# Editing a minibinder against an HsdR N-terminal domain protein

Target sequence: MNLPLKYPLFNTKLKKQKDQTFIFDEVRKKWLLLTPEEWVRQHLIHFLVREKKYPASLISIEKEITLNDLKKRYDIVIYNKQLMPVVVIECKAPYIELDKNVVEQALRYNLIIKAKYLMISNGVSDITFDSLNQVVNLPDHAEL

Starting binder: MSKYLKRLFKQFGDEEFLRYLESLEKRMIRVARELVAASKSGDSSSGSSASELYRAYKRVEREFDDAFVKFIASSALQ

In silico complex, binder last:
């Protein structure tokens, strides 16, 4: 039985080479070293595609965005149909608490980036903010 | 480790594995305390340098991640 996250389980593609385990990223079409954070990221991607109806072709992973002379790499960036970045996501390992300091740091960066939605997730908890830093539910892709 | 994950590990993993992860977490905390103490003392002749302590912390963190990943992989591959 897999370690449960808050996101639906799915049949992950895993392989073992030597003493390392790799997970297949369906968006990037490559094998990645499995880490606790990567486990969260892959399950969140599956949730976004399956439950929130986000097209895989509009998801970028480990993407650097430059806005207002600030470069910031996000774990996941979601584009709308106009190819604008509208959701930015930070993933953490499941054992990392989403405490006040973690949340406040992300919100400070977003004062400059001004993403329409900012999500922080450790796979056990998640929080989504809008561009006014108000807590909201992450919308389905059709509403972006 | 979060309370939620600790409960889930007890339900789906064995208690020995949970205790091993807890021991690694305690080692990380101990190394972090040594780093703080070394930065306050200023006495480099009696302790490890900050860079050595940081590297020791990263080694324990990596061991923790590897153990966690092995648990995930064994559960998923069965």
């Amino acid at each position: 039985m897999n370690l449960p996250l808050k996101y639906p389980l799915f049949n992950t593609k895993l392989k073992k080479q030597k003493d390392q385990t790799f997970i297949f990223d369906e968006v990037r079409k490559k094998w990645l070293l499995l880490t606790p954070e990567e486990w969260v990221r892959q399950h969140l991607i599956h949730f976004l595609v399956r439950e929130k109806k986000y097209p895989a072709s509009l998801i970028s992973i480990e993407k650097e965005i430059t806005l207002n002379d600030l470069k910031k790499r996000y774990d996941i960036v979601i584009y709308n149909k106009q190819l604008m970045p509208v959701v930015v996501i930070e993933c953490k390992a499941p054992y990392i608490e989403l405490d006040k300091n973690v949340v406040e740091q992300a919100l400070r960066y977003n004062l400059i980036i001004k993403a329409k939605y900012l999500m922080i997730s450790n796979g056990v908890s998640d929080i989504t903010f809008d561009s006014l830093n108000q807590v909201v539910n992450l919308p389905d892709h059709a509403e972006l | 480790m979060s309370k939620y994950l600790k409960r889930l590990f007890k339900q789906f993993g064995d208690e020995e594995f949970l205790r091993y992860l807890e021991s690694l977490e305690k080692r990380m905390i101990r190394v972090a305390r040594e780093l703080v103490a070394a930065s306050k003392s200023g006495d480099s002749s009696s302790g490890s340098s900050a860079s050595e302590l940081y590297r020791a912390y990263k080694r324990v963190e990596r061991e923790f991640d590897d153990a966690f990943v092995k648990f995930i992989a064994s559960s998923a591959l069965q």

The target is a type I restriction enzyme HsdR N-terminal domain-containing protein from Bacteroidota, and the binder has 78 residues in three helices. The site is mostly loops: the target's N-terminal stretch from Met1 to Leu5, the segment from Pro94 to Glu97, and Val124. Beside them lie Leu34, Thr35 and the helical residues Pro36 and Trp39.

All structures and outcomes here are predictions, with no measurements behind them. Each variant is built on the best binder so far, the working design, and compared with it.

## L77Q

L77Q is predicted to be neutral and is not kept. The binder's Leu77, in its tail, only grazes the target's Leu14, and glutamine finds no lasting partner.

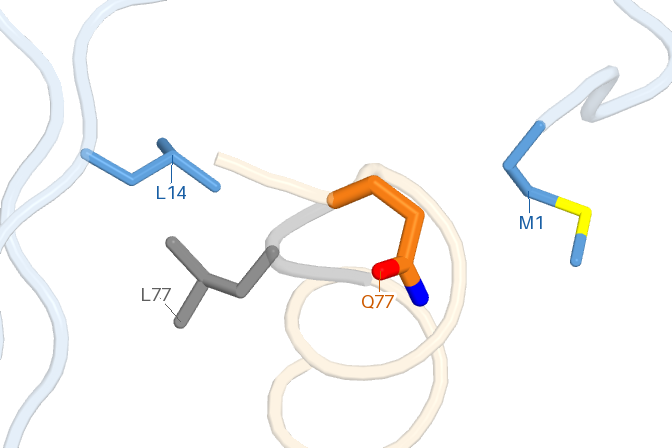
L77Q near target Met1 and Leu14, with the old side chain gray, the new one orange and target residues blue. Only one of the repeated predictions is pictured each time, with dashes for its possible hydrogen bonds; the discussion ignores those that don't recur across predictions.

## D65R + F68Y + V69Q

This variant is predicted to be deleterious. All three positions are on helix 3: Asp65 hydrogen-bonds to the target's Tyr95, Phe68 meets its Leu3, Pro36 and Pro94, and Val69 covers its Leu34 through Pro36. The variant cannot be placed reliably on the target, so no edit can be singled out.

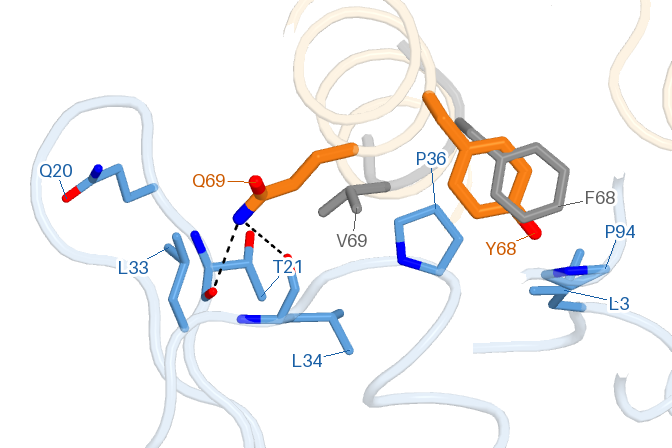
F68Y and V69Q near target Leu3, Leu34, Pro36 and Pro94.

## D65L + V69A + L77R

The prediction for this trio is deleterious, again with an uncertain binding mode. Leucine cannot replace Asp65's hydrogen bond, and alanine offers less nonpolar surface than Val69. Either could matter, though neither is tested alone.

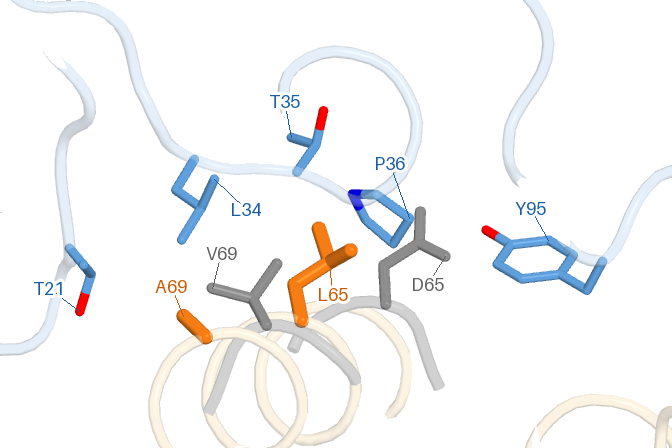
V69A and D65L near target Leu34, Thr35, Pro36 and Tyr95.

## G13S + S75V

Together these are predicted to be neutral, and the working design stays. Binder position 13 has no stable target contact either way. Valine at 75 trades serine's hydrogen bond to the backbone of target Met1 for nonpolar contact with the same residue, possibly an even exchange.

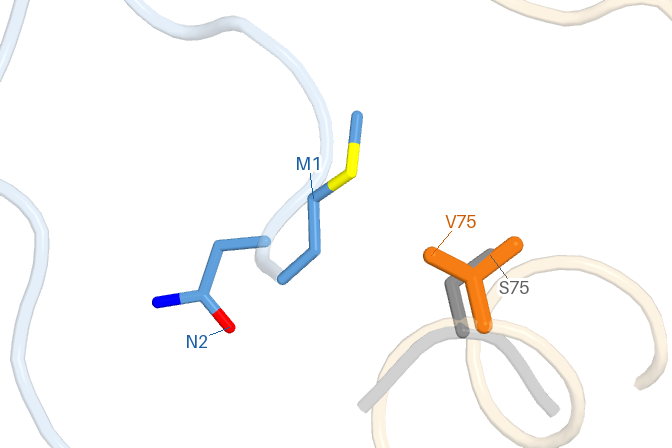
S75V beside target Met1 and Asn2.

## I29K + F64L

This pair is predicted to be beneficial and is carried forward. Ile29 on helix 2 had no regular partner, whereas lysine forms a salt bridge with the target's Glu97. Leu64 keeps phenylalanine's contact with target Tyr95, and the binder's Met28 now reaches Tyr95 and Ile96. The charge pair is an appealing explanation, but the edits share the credit.

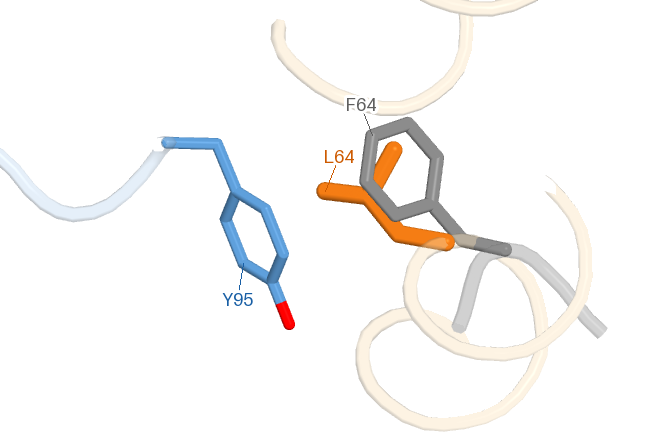
F64L against target Tyr95.

## F68Y

On its own, F68Y is predicted to be beneficial, and it joins the working design. The ring stays against the target's Pro36 and Tyr95, although its contact with Leu3 drops out in this model. Tyrosine adds a hydroxyl while keeping a flat face suited to proline. No new hydrogen bond appears, so the gain is unexplained.

This edit also belonged to D65R + F68Y + V69Q, which suggests that its companions caused the trouble there.

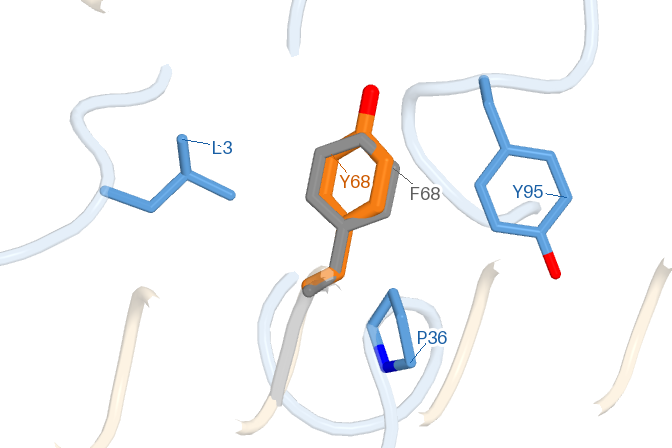
F68Y among target Leu3, Pro36 and Tyr95.

## L64Y + F71K + A76V

These edits are predicted to be strongly deleterious. Tyr64 still touches the target's Tyr95, and Val76 settles against its Leu14. However, lysine at 71 loses phenylalanine's contact with target Leu3, and the binder's Tyr68 parts from Tyr95. Putting a charge in place of a ring beside a leucine is a plausible culprit.

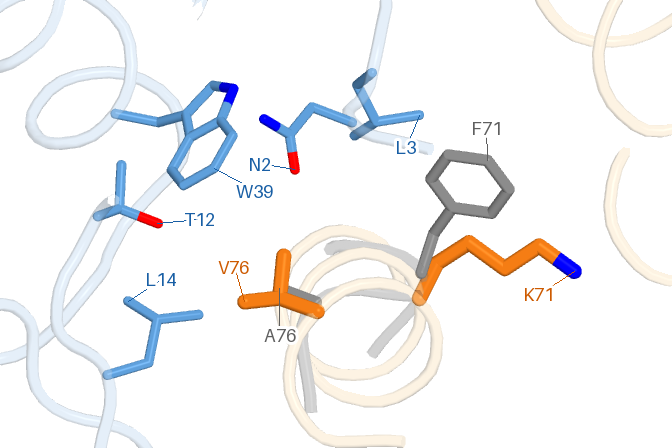
A76V and F71K near target Asn2, Leu3, Leu14 and Trp39.

## Y57F

Removing this hydroxyl from helix 3 is predicted to be deleterious. The binder's Tyr57 only brushes target Ile96, and phenylalanine makes no persistent contact. So small a change at the interface does little to explain the result.

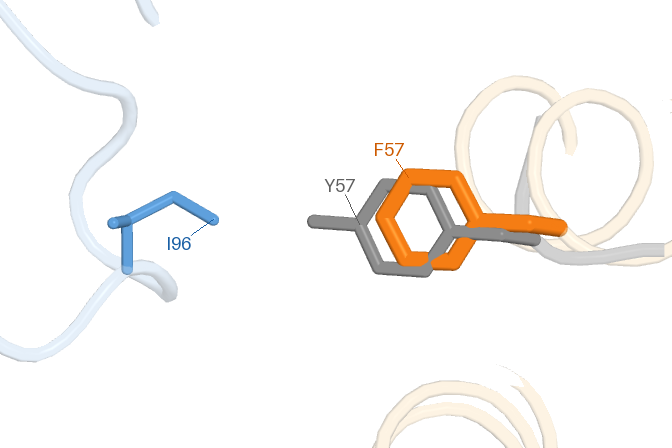
Y57F near target Ile96.

## K6R

K6R is predicted to be beneficial and is kept. Both side chains are positive, and neither holds a target contact from this spot on helix 1. The binder's Ser75 even loses a backbone hydrogen bond to target Met1, so the contacts leave the improvement unexplained.

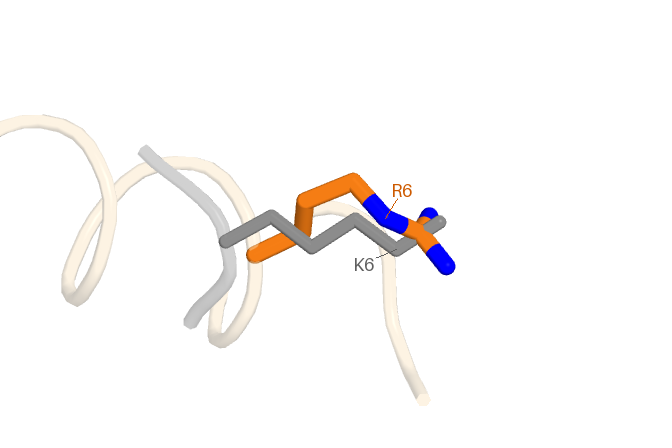
K6R, with no target residue close enough to draw.

## L8I + E61R + L77M

This combination is predicted to be beneficial and becomes the working design. Ile8 keeps leucine's contact with the target's Pro4, while Met77 makes no regular contact. The clearest change is on helix 3. Glu61 hardly reached target Tyr95, but Arg61 hydrogen-bonds to it and lies against both it and Ile96. Arginine's long stem and polar tip suit such a mixed surface, though its contribution is not isolated.

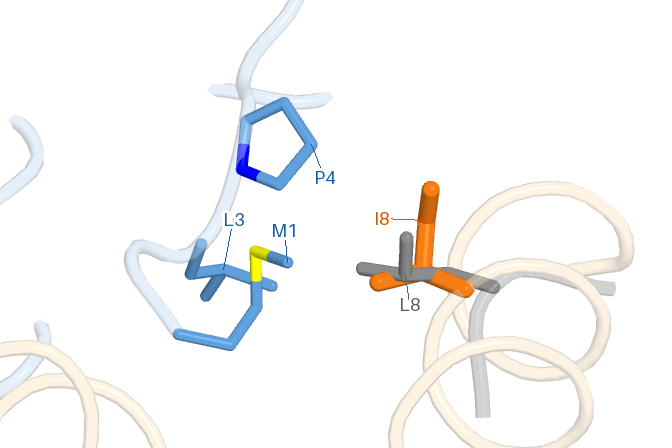
L8I near target Met1, Leu3 and Pro4.

## L5M + L64M + I72A

Here the prediction is strongly deleterious, with no dependable placement on the target. In the working design, the binder's Leu5 rests on target Pro94 and Val124, Leu64 on Tyr95, and Ile72 on Leu3, Leu34 and Trp39. Alanine at 72 would probably leave a hydrophobic gap, and the flexible methionines may add to the damage.

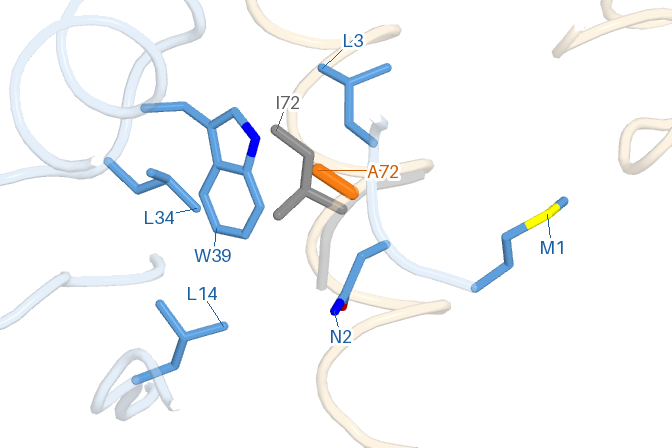
I72A near target Leu3, Leu34 and Trp39.

## E25K

Reversing this charge on helix 2 is predicted to be strongly deleterious. The binder's Glu25 just skimmed target Tyr95, while lysine touches Met1 and forms a salt bridge with Glu97. But the binder shifts: its Leu5 leaves target Pro94 and Val124, and its Tyr4 loses a hydrogen bond to the backbone of target Pro4. The new charge pair apparently cannot pay for unseating helix 1.

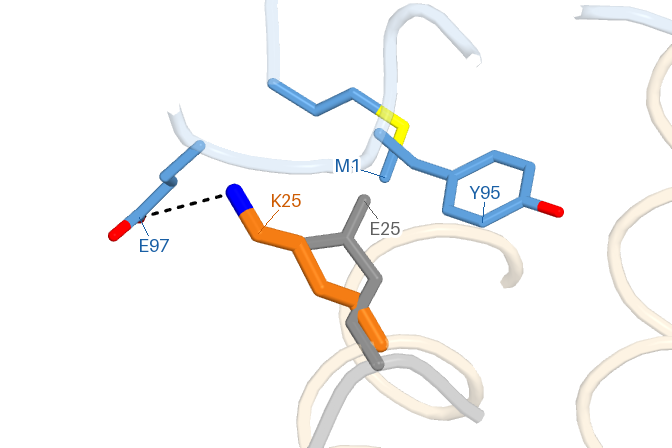
E25K near target Met1, Tyr95 and Glu97.

## L18A + S48R + F71E

This set is predicted to be strongly deleterious. Binder positions 18 and 48 have no stable target contacts before or after. Phe71 lay against the target's Met1 and Leu3, and glutamate retains only Met1. The binder's Leu5 again comes away from target Pro94 and Val124.

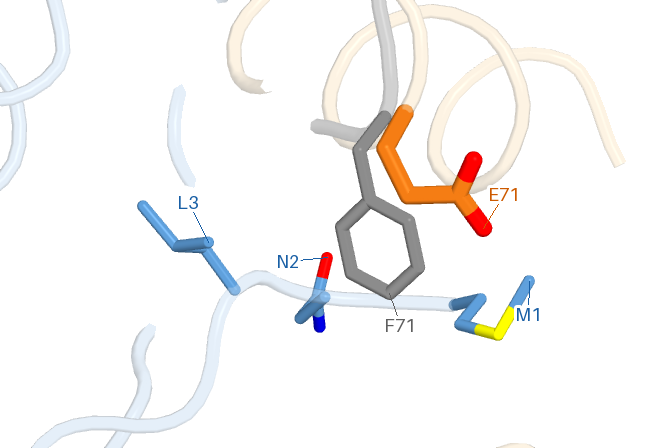
F71E, within the triple variant, near target Met1, Asn2 and Leu3.

## F71E

Alone, F71E is also predicted to be strongly deleterious, so it suffices for a loss like the previous one. Glutamate scarcely reaches the target's Met1 and Leu3, and the binder's Leu5 loses the same partners. Taken with the lysine variant, this suggests that these greasy target residues need a nonpolar neighbor at 71.

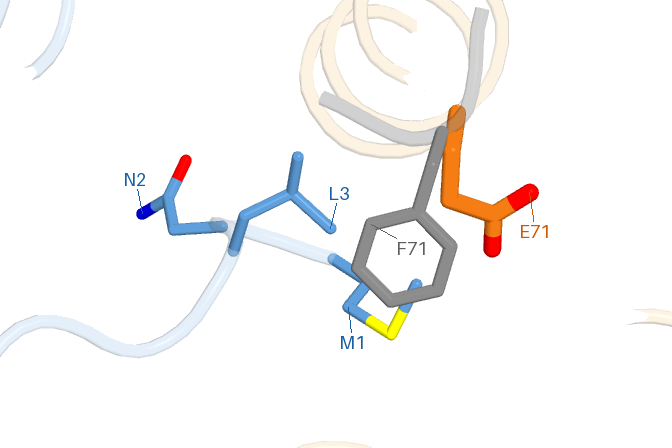
F71E alone near target Met1, Asn2 and Leu3.

## F9Y

Adding a hydroxyl here is predicted to be strongly deleterious. Phe9 on helix 1 touches the target's Leu3, but tyrosine does not, and the binder's Leu5 slips off target Pro94 and Val124. Unlike position 68, this spot may have no room for a polar tip.

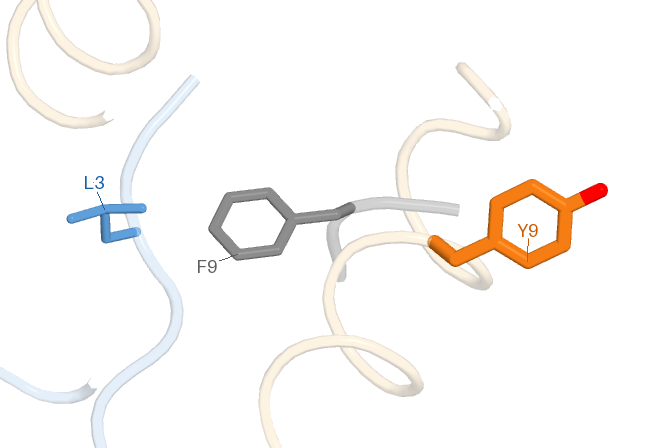
F9Y beside target Leu3.

## Y20F + V36E + S75Q

The predicted effect is strongly deleterious. Binder position 20 stays clear of the target, and Glu36 only grazes target Asn101. Gln75 still touches target Met1 but lacks serine's hydrogen bond to its backbone. Since the valine variant gave up that bond without a net cost, glutamine's length or the helix 2 edits may matter more.

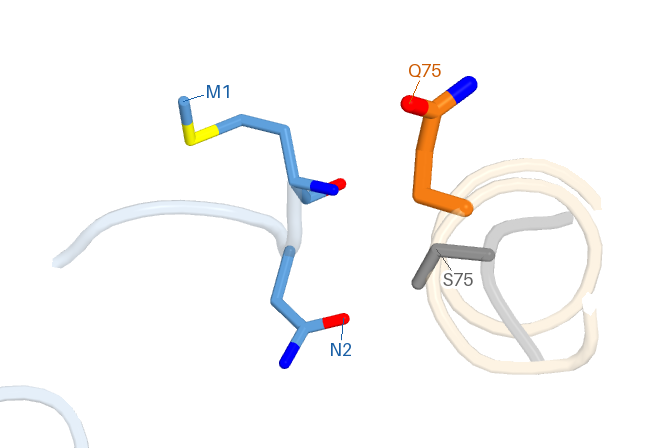
S75Q beside target Met1 and Asn2.

## Y68R

Y68R is predicted to be strongly deleterious, leaving no trustworthy model of the complex. In the working design, the binder's Tyr68 spans target Leu3, Pro36 and Tyr95. Both phenylalanine and tyrosine can fill this largely nonpolar patch, which a flexible, charged arginine probably cannot.

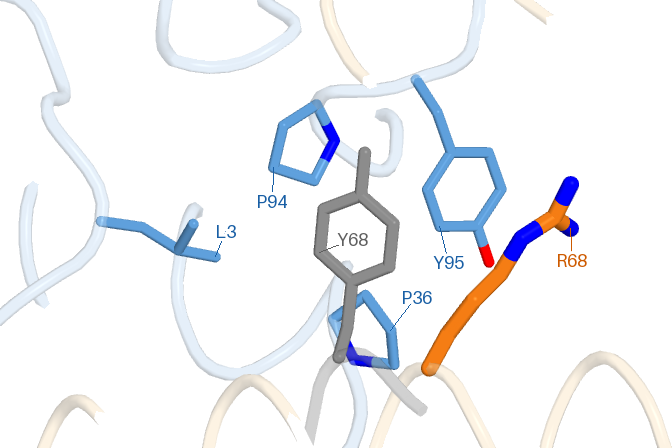
Y68R among target Leu3, Pro36, Pro94 and Tyr95.

## The resulting design

The best design carries K6R + L8I + I29K + E61R + F64L + F68Y + L77M. It is predicted to be a large improvement on the start, with a confidently modelled interface.

Final sequence: MSKYLRRIFKQFGDEEFLRYLESLEKRMKRVARELVAASKSGDSSSGSSASELYRAYKRVRRELDDAYVKFIASSAMQ

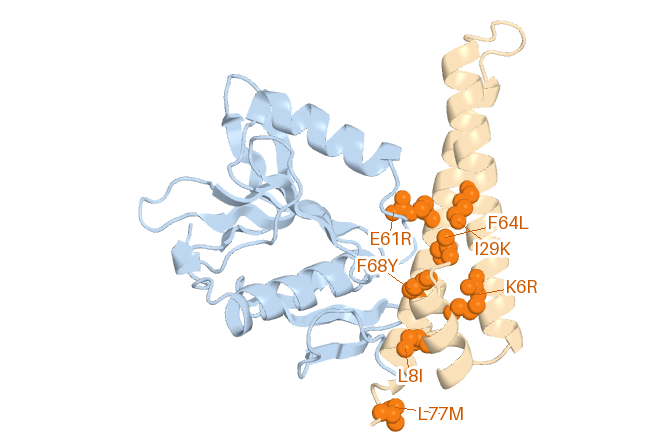
The final complex, with the target pale blue, the binder pale orange and the changed side chains as orange spheres.

## What this target wants

The predictions favor a hydrophobic cover for the target's Met1, Leu3 and Pro4, supplied by the binder's Ile8, Phe9, Phe12 and Phe71. On helix 3, they favor an aromatic ring at 68, preferably tyrosine, against target Pro36. The best design also keeps branched nonpolar residues at 69 and 72, over target Leu34 and, for 72, Trp39. Its Tyr4 and Leu5 seat helix 1 against target Val124, a footing that Leu5 loses in several poor variants.

Around target Tyr95, the favored arrangement mixes nonpolar Met28 and Leu64 with hydrogen bonds from Arg61 and Asp65, while Lys29 pairs with target Glu97. Support for these comes from contacts and combined edits. Arg6 and Tyr57 are preferred for reasons the interface does not reveal.

The predictions argue against charge at binder position 71, arginine at 68, tyrosine at 9 and lysine at 25. A new salt bridge appears useful only if the existing hydrophobic contacts stay in place.